Biochemist: The target is a GST N-terminal domain-containing protein. What is the site like?

Structural biologist: It is largely helical, with hydrophobic side chains interspersed with charged ones. Every structure and effect on binding we discuss is computed, not measured.

Biochemist: Here is the target sequence: MIVKALRVGLGQLIIFIDFITRPGKKQRPTEAQAQVEQAARSLTLYQFHACPFCVKTRRTLRRLNVPVALRDAKNNEQDRQALLEQGGRIKVPCLRIEENGETTWMYESKVIIDYLDKRFSAA

The starting design, a 70-residue minibinder, is: HPSPWEMDDEGRRLTKELFDLVDNGEEDPDVFYDSFDKLIKYAEKHGNLLALRLAHEAGIEYILKVLSGQ

A model of the two together, with the target as the first chain:
Amino acid sequence: MIVKALRVGLGQLIIFIDFITRPGKKQRPTEAQAQVEQAARSLTLYQFHACPFCVKTRRTLRRLNVPVALRDAKNNEQDRQALLEQGGRIKVPCLRIEENGETTWMYESKVIIDYLDKRFSAA
Amino acid sequence: HPSPWEMDDEGRRLTKELFDLVDNGEEDPDVFYDSFDKLIKYAEKHGNLLALRLAHEAGIEYILKVLSGQ
């Protein structure tokens, strides 16, 4: 099916471009990085590996050096089900934020990246 | 029998729709890929190589804009 083949080809292209243009990681003092890593334990990114805006979001996480857990909502039934039932819809990227006894499901790559930049850019 | 390098009004409309999404920086990939799929299905139905080439070019440009932040 030509449509599926072209979509797979575009997915492979974005992975290749991402690999050769990989951003450098932010460097922090050891104590500051430990605090970032602790904060990251409350964050989980639901994503597809080759989705363009998921790639963009992962590049932001790499640049900010924020080690957020990744869930594969394309190939993992449990992760896809959690995204639908708890988040409300199967749409990626989606950042799950579990802090202070509250769970937030943040959709839209632009919103997620703005949140990550605001939270971690100065950290 | 139409040339594989010429499009009728439907093909031109689908092409314009797709490139408008790319040029406007559409941030919903489902919206982009829906338009992308329509142009490719048009190309398959009509044996149209120009439509196929243009869909591929739109896909590449879309990817580059997403990664560059444009």

What does aspartate in place of the binder's Glu27 do?

Structural biologist: This loop residue has no assignable partners, because the starting design lacks a reliable placement on the target. Predicted binding is essentially unchanged. The placement stays uncertain, and the start remains our template, the best design so far.

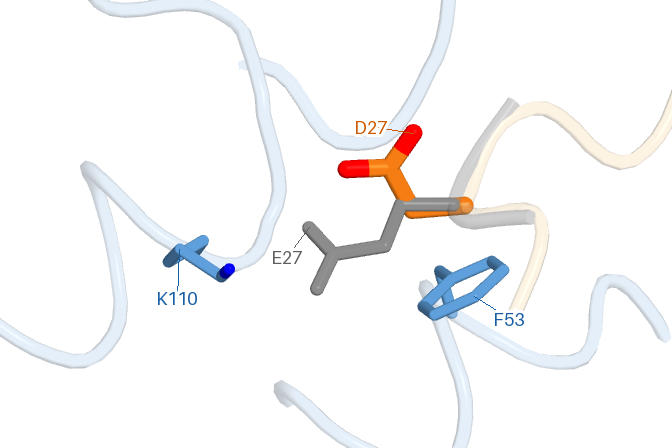
Aspartate (orange) in place of Glu27 (gray), with target residues Phe53 and Lys110 in blue. Only one of the repeated predictions is pictured each time, with dashes for its possible hydrogen bonds; a bond that most other predictions lack is treated as absent in the text.

Biochemist: And arginine in place of Lys41, in helix 2?

Structural biologist: The lysine's partners are equally uncertain. The mutation is predicted to be harmless, without benefit. It preserves the charge and leaves the docking unresolved, so the template stays.

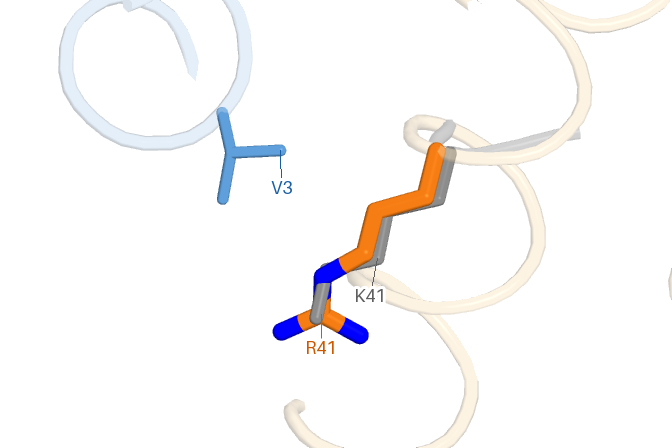
Arginine in place of Lys41, with target Val3.

Biochemist: What about valine in place of Ile40, next door?

Structural biologist: Ile40 has no dependable contacts either. Predicted binding is improved, and this candidate becomes the template. Val40 nestles against the target's Ile2, Val3 and Leu6; the smaller hydrophobic side chain may let the helices fit together.

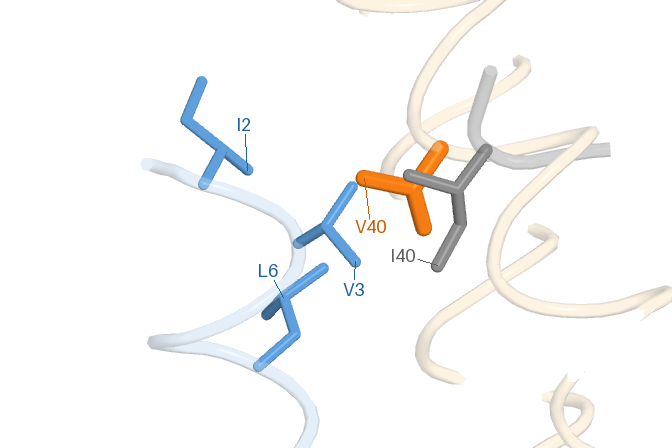
Valine in place of Ile40, with target Ile2, Val3 and Leu6.

Biochemist: Suppose helix 3 takes glutamate in place of Gly59, valine in place of Tyr62 and glutamine in place of Leu67.

Structural biologist: Gly59 grazes target Leu10, Tyr62 brushes target Pro52 and Phe53, and Leu67 rests on target Ile14 and Ile17. The combination is predicted to be very damaging. No reliable docking remains. Polar groups facing hydrophobic surface could explain it, but no single mutation can be blamed.

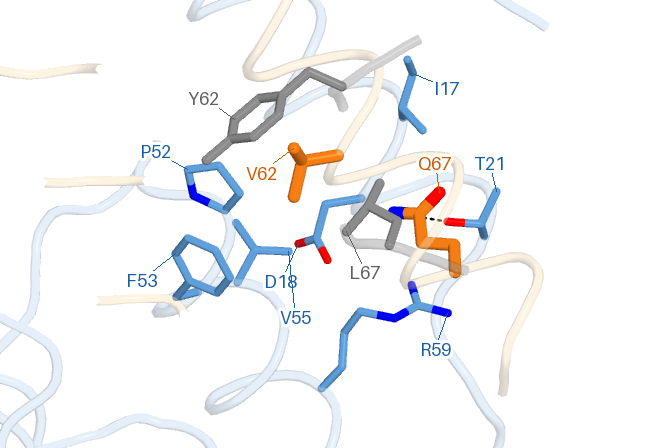
Glutamine in place of Leu67 and valine in place of Tyr62, with target residues including Ile17, Pro52 and Phe53.

Biochemist: How does asparagine in place of Val66 fare?

Structural biologist: Val66, in helix 3, sits against the target's Pro52, Phe53 and Lys56. Predicted binding is reduced. The placement becomes uncertain, probably because an amide suits those nonpolar rings poorly.

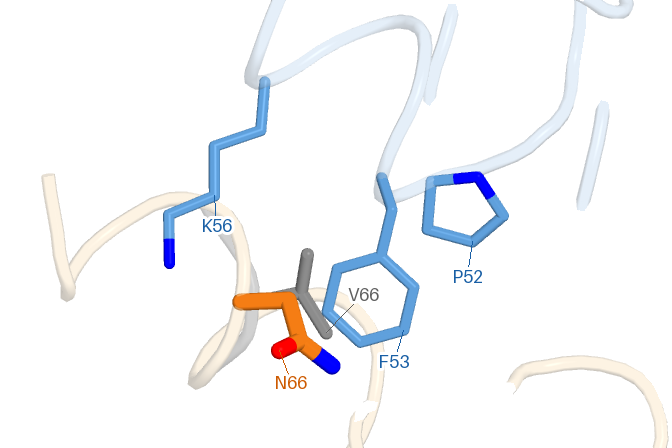
Asparagine in place of Val66, with target Pro52, Phe53 and Lys56.

Biochemist: And valine in place of Glu27?

Structural biologist: In the template, Glu27 lies against target Phe53. Valine is predicted to be advantageous and is carried forward. It only skims that ring, but Glu26 gains a salt bridge to target Lys56, Pro29 meets target Pro52, and Tyr33 meets target Leu10. The benefit may come from reseating its neighbours.

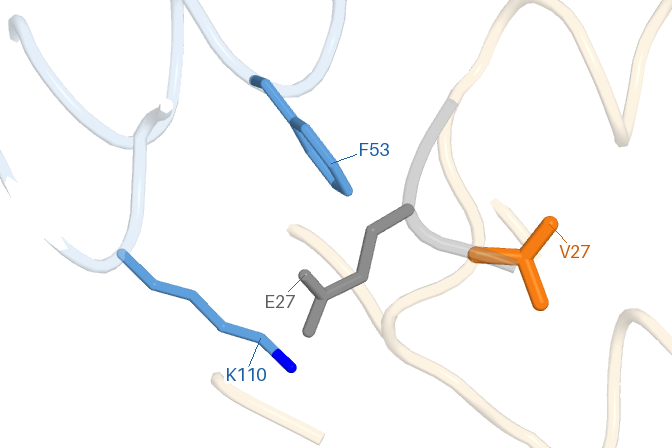
Valine in place of Glu27, with target Phe53 and Lys110.

Biochemist: What happens with leucine in place of Ser68?

Structural biologist: That serine, ending helix 3, has no consistent target partner. The mutation is predicted to be harmful. Leucine brushes target Thr21 and Arg59, and Val66 gains a backbone hydrogen bond to target Lys56. However, Leu67 trades target Arg59 for Val55, and Ile63 loses target Leu13, suggesting an unfavorable shift of the helix.

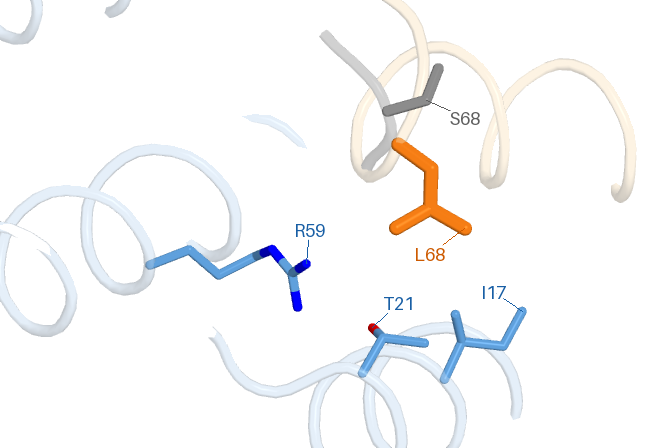
Leucine in place of Ser68, with target Ile17, Thr21 and Arg59.

Biochemist: Consider tyrosine in place of Glu26, isoleucine in place of Asp37 and phenylalanine in place of Val66.

Structural biologist: Glu26 pairs with target Lys56, Asp37 with target Arg7 while touching Val3, and Val66 covers the target's Pro52 patch. Predicted binding is greatly reduced. The complex loses its definition, plausibly through lost salt bridges and added bulk, though these effects are inseparable here.

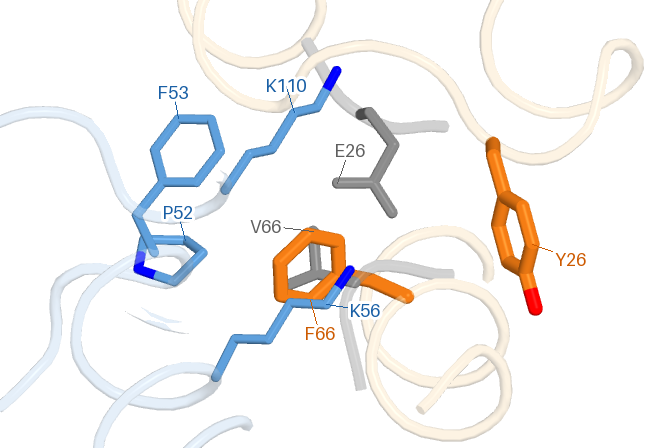
Phenylalanine in place of Val66 and tyrosine in place of Glu26, with target Pro52, Phe53, Lys56 and Lys110.

Biochemist: What of valine in place of Glu26, valine in place of Ile63 and tyrosine in place of Gly69?

Structural biologist: Glu26 bridges to target Lys56, which the loop residue Gly69 just reaches. Ile63 contacts target Leu10, Leu13 and Ile14. Together the mutations are predicted to be very harmful. No trustworthy placement survives, perhaps because charge pairing and hydrophobic packing both suffer.

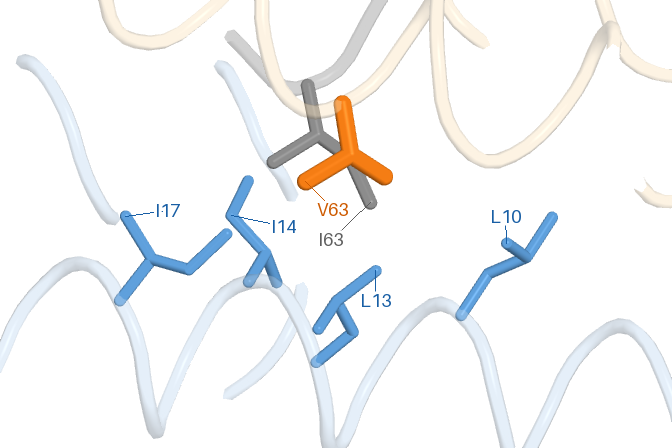
Valine in place of Ile63, with target Leu10, Leu13, Ile14 and Ile17.

Biochemist: And in helix 2, proline in place of Asp37, glutamate in place of Lys41 and lysine in place of Glu44?

Structural biologist: Asp37 pairs with target Arg7 and, like Lys41, touches target Val3; Glu44 leans on target Ile2. This set is predicted to be severely damaging. Docking becomes unreliable. Proline removes the acid and may distort the helix, but the charge reversals could also contribute.

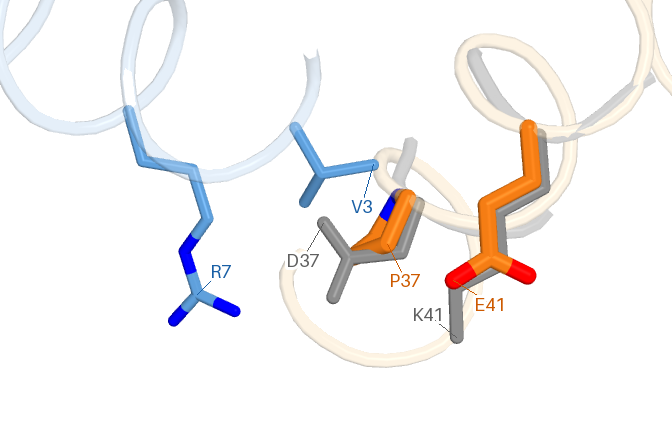
Proline in place of Asp37 and glutamate in place of Lys41, overlaid on the template's pose, with target Val3 and Arg7.

Biochemist: How about glycine in place of Pro29?

Structural biologist: Pro29 begins helix 2, against the target's Pro52 and Phe53. Predicted binding is reduced. Glycine keeps only a glancing contact with Phe53, Glu26 loses its salt bridge, and target Leu13 passes from the binder's Ile63 to Ile60. Proline's ring probably supplies both packing and rigidity.

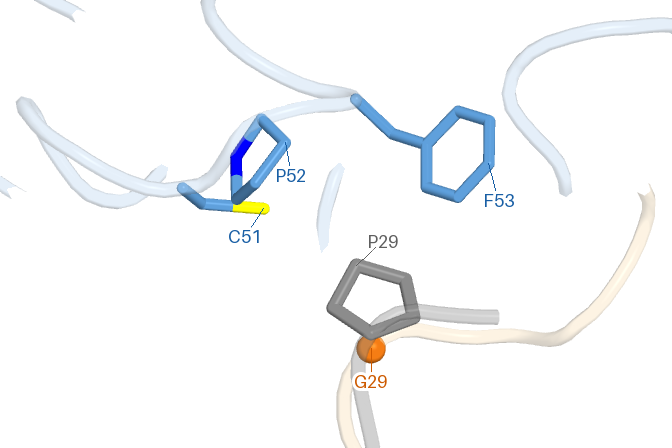
Glycine in place of Pro29, with target Cys51, Pro52 and Phe53.

Biochemist: What does valine in place of Ile63 do alone?

Structural biologist: From helix 3, Ile63 spans target Leu10, Leu13 and Ile14. Shortening it is predicted to be damaging. Valine retains only Ile14, although the binder's Ile60 picks up Leu13. Isoleucine's extra reach seems to matter here.

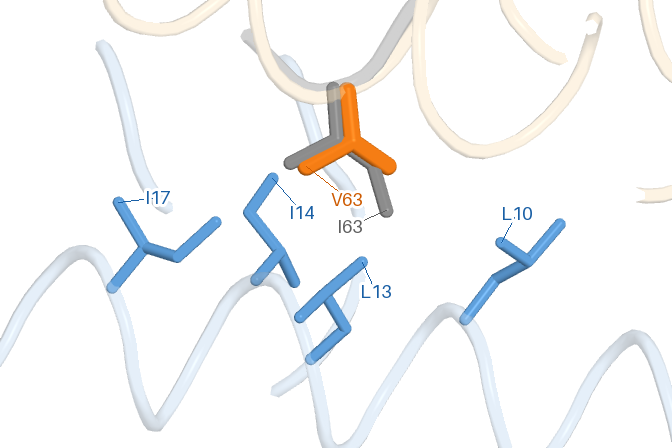
Valine in place of Ile63, with target Leu10, Leu13, Ile14 and Ile17.

Biochemist: And isoleucine in place of His56?

Structural biologist: The histidine, also in helix 3, lightly touches target Leu6 and Leu10. Predicted binding is greatly improved, making this candidate the template. Ile56 packs against Leu6, where an aliphatic side chain likely fits better than a polar ring.

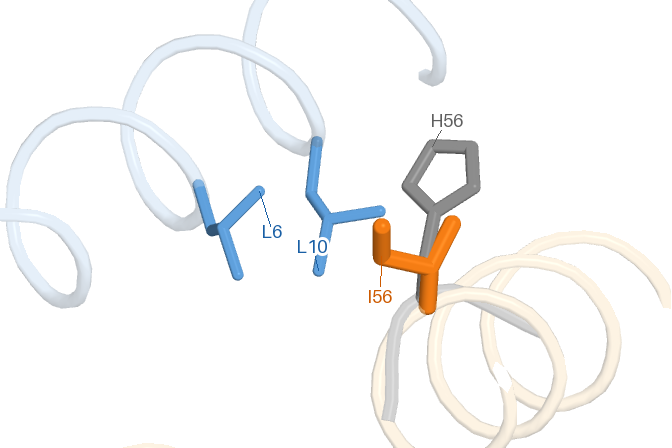
Isoleucine in place of His56, with target Leu6 and Leu10.

Biochemist: What about phenylalanine in place of Tyr62?

Structural biologist: Tyr62 now rests on target Pro52. Removing its hydroxyl is predicted to be very harmful. The ring still meets Pro52, but Glu26 loses target Lys56, Tyr33 loses target Leu10, and Asp28 no longer lies near target Glu108. The contacts don't explain why the hydroxyl matters so much.

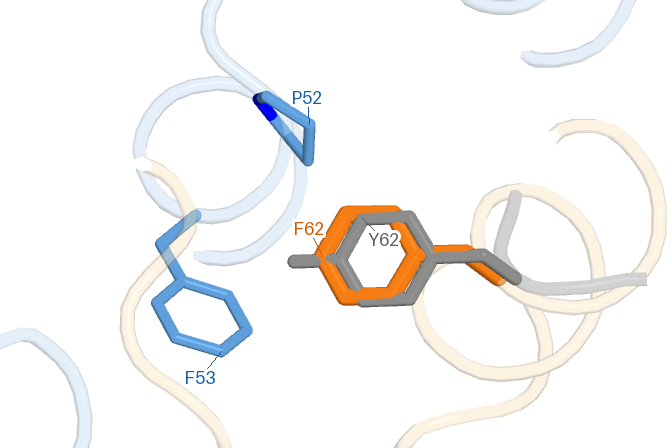
Phenylalanine in place of Tyr62, with target Pro52 and Phe53.

Biochemist: And glutamate in place of Val27, restoring the starting residue?

Structural biologist: Val27 only skims target Phe53. With glutamate, predicted binding is sharply reduced. It grazes target Phe53 and Lys110, while Glu26, Asp28 and Pro29 part from the target's Lys56, Glu108 and Pro52, respectively. An acid here apparently seats the loop less well.

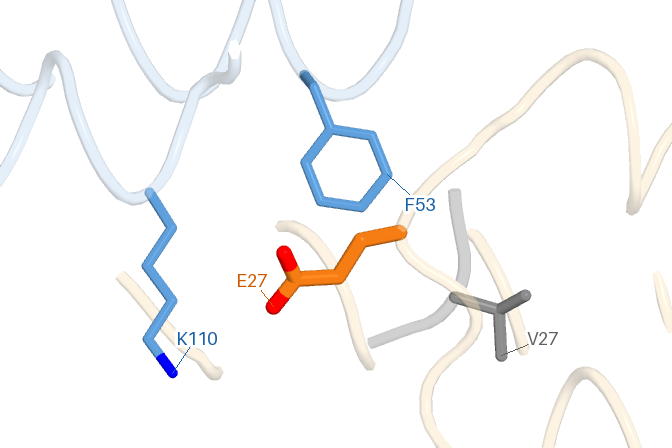
Glutamate in place of Val27, with target Phe53 and Lys110.

Biochemist: Take aspartate in place of Glu26, phenylalanine in place of Tyr33 and isoleucine in place of Leu67.

Structural biologist: Glu26 pairs with target Lys56, Tyr33 lies along target Arg7 and Leu10, and Leu67 contacts target Ile14, Ile17 and Arg59. The combination is predicted to be helpful and joins the template. Those contacts all persist, and Ile67 adds target Asp18. These conservative mutations may refine the fit, but none can be credited individually.

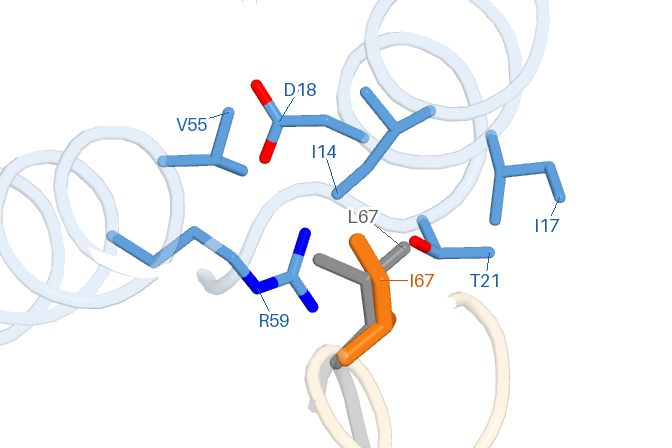
Isoleucine in place of Leu67, with target residues including Ile14, Ile17, Asp18 and Arg59.

Biochemist: Which candidate is best overall?

Structural biologist: That one, with predicted binding greatly improved over the start. It carries Asp26, Val27, Phe33, Val40, Ile56 and Ile67: HPSPWEMDDEGRRLTKELFDLVDNGDVDPDVFFDSFDKLVKYAEKHGNLLALRLAIEAGIEYILKVISGQ

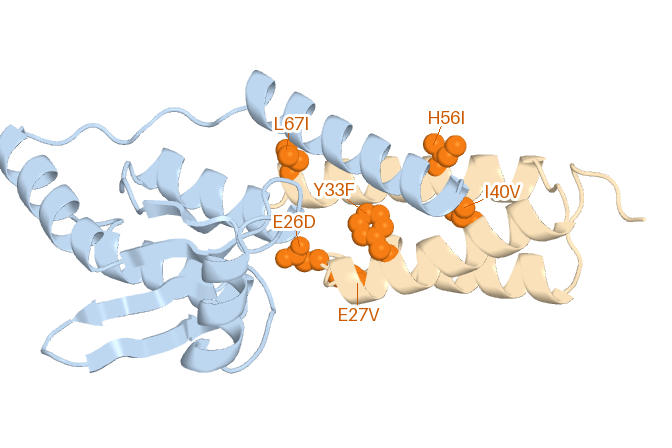
The final complex, with the target pale blue, the binder pale orange and side chains differing from the start as orange spheres.

Biochemist: So what does this target want from a binder?

Structural biologist: The predictions favor a hydrophobic face along the target's helix from Ile2 to Ile17. The binder supplies aromatic Phe33 and Phe36, compact Val40, and isoleucines at 56, 63 and 67. Its Pro29, Tyr62 and Val66 surround target Pro52, with valine preferred at nearby binder position 27.

Acids complement the target's positive charges: Asp26 pairs with target Lys56, Asp28 and Asp30 with target Lys91, and Asp37 with target Arg7. The binder's Lys41 and Glu44 add packing against target Val3 and Ile2.

On the binder, the predictions disfavor glutamate at 27, glycine at 29, histidine at 56, asparagine at 66 and leucine at 68. Even small differences count: they favor valine over isoleucine at 40, the reverse at 63, and keeping the hydroxyl of Tyr62.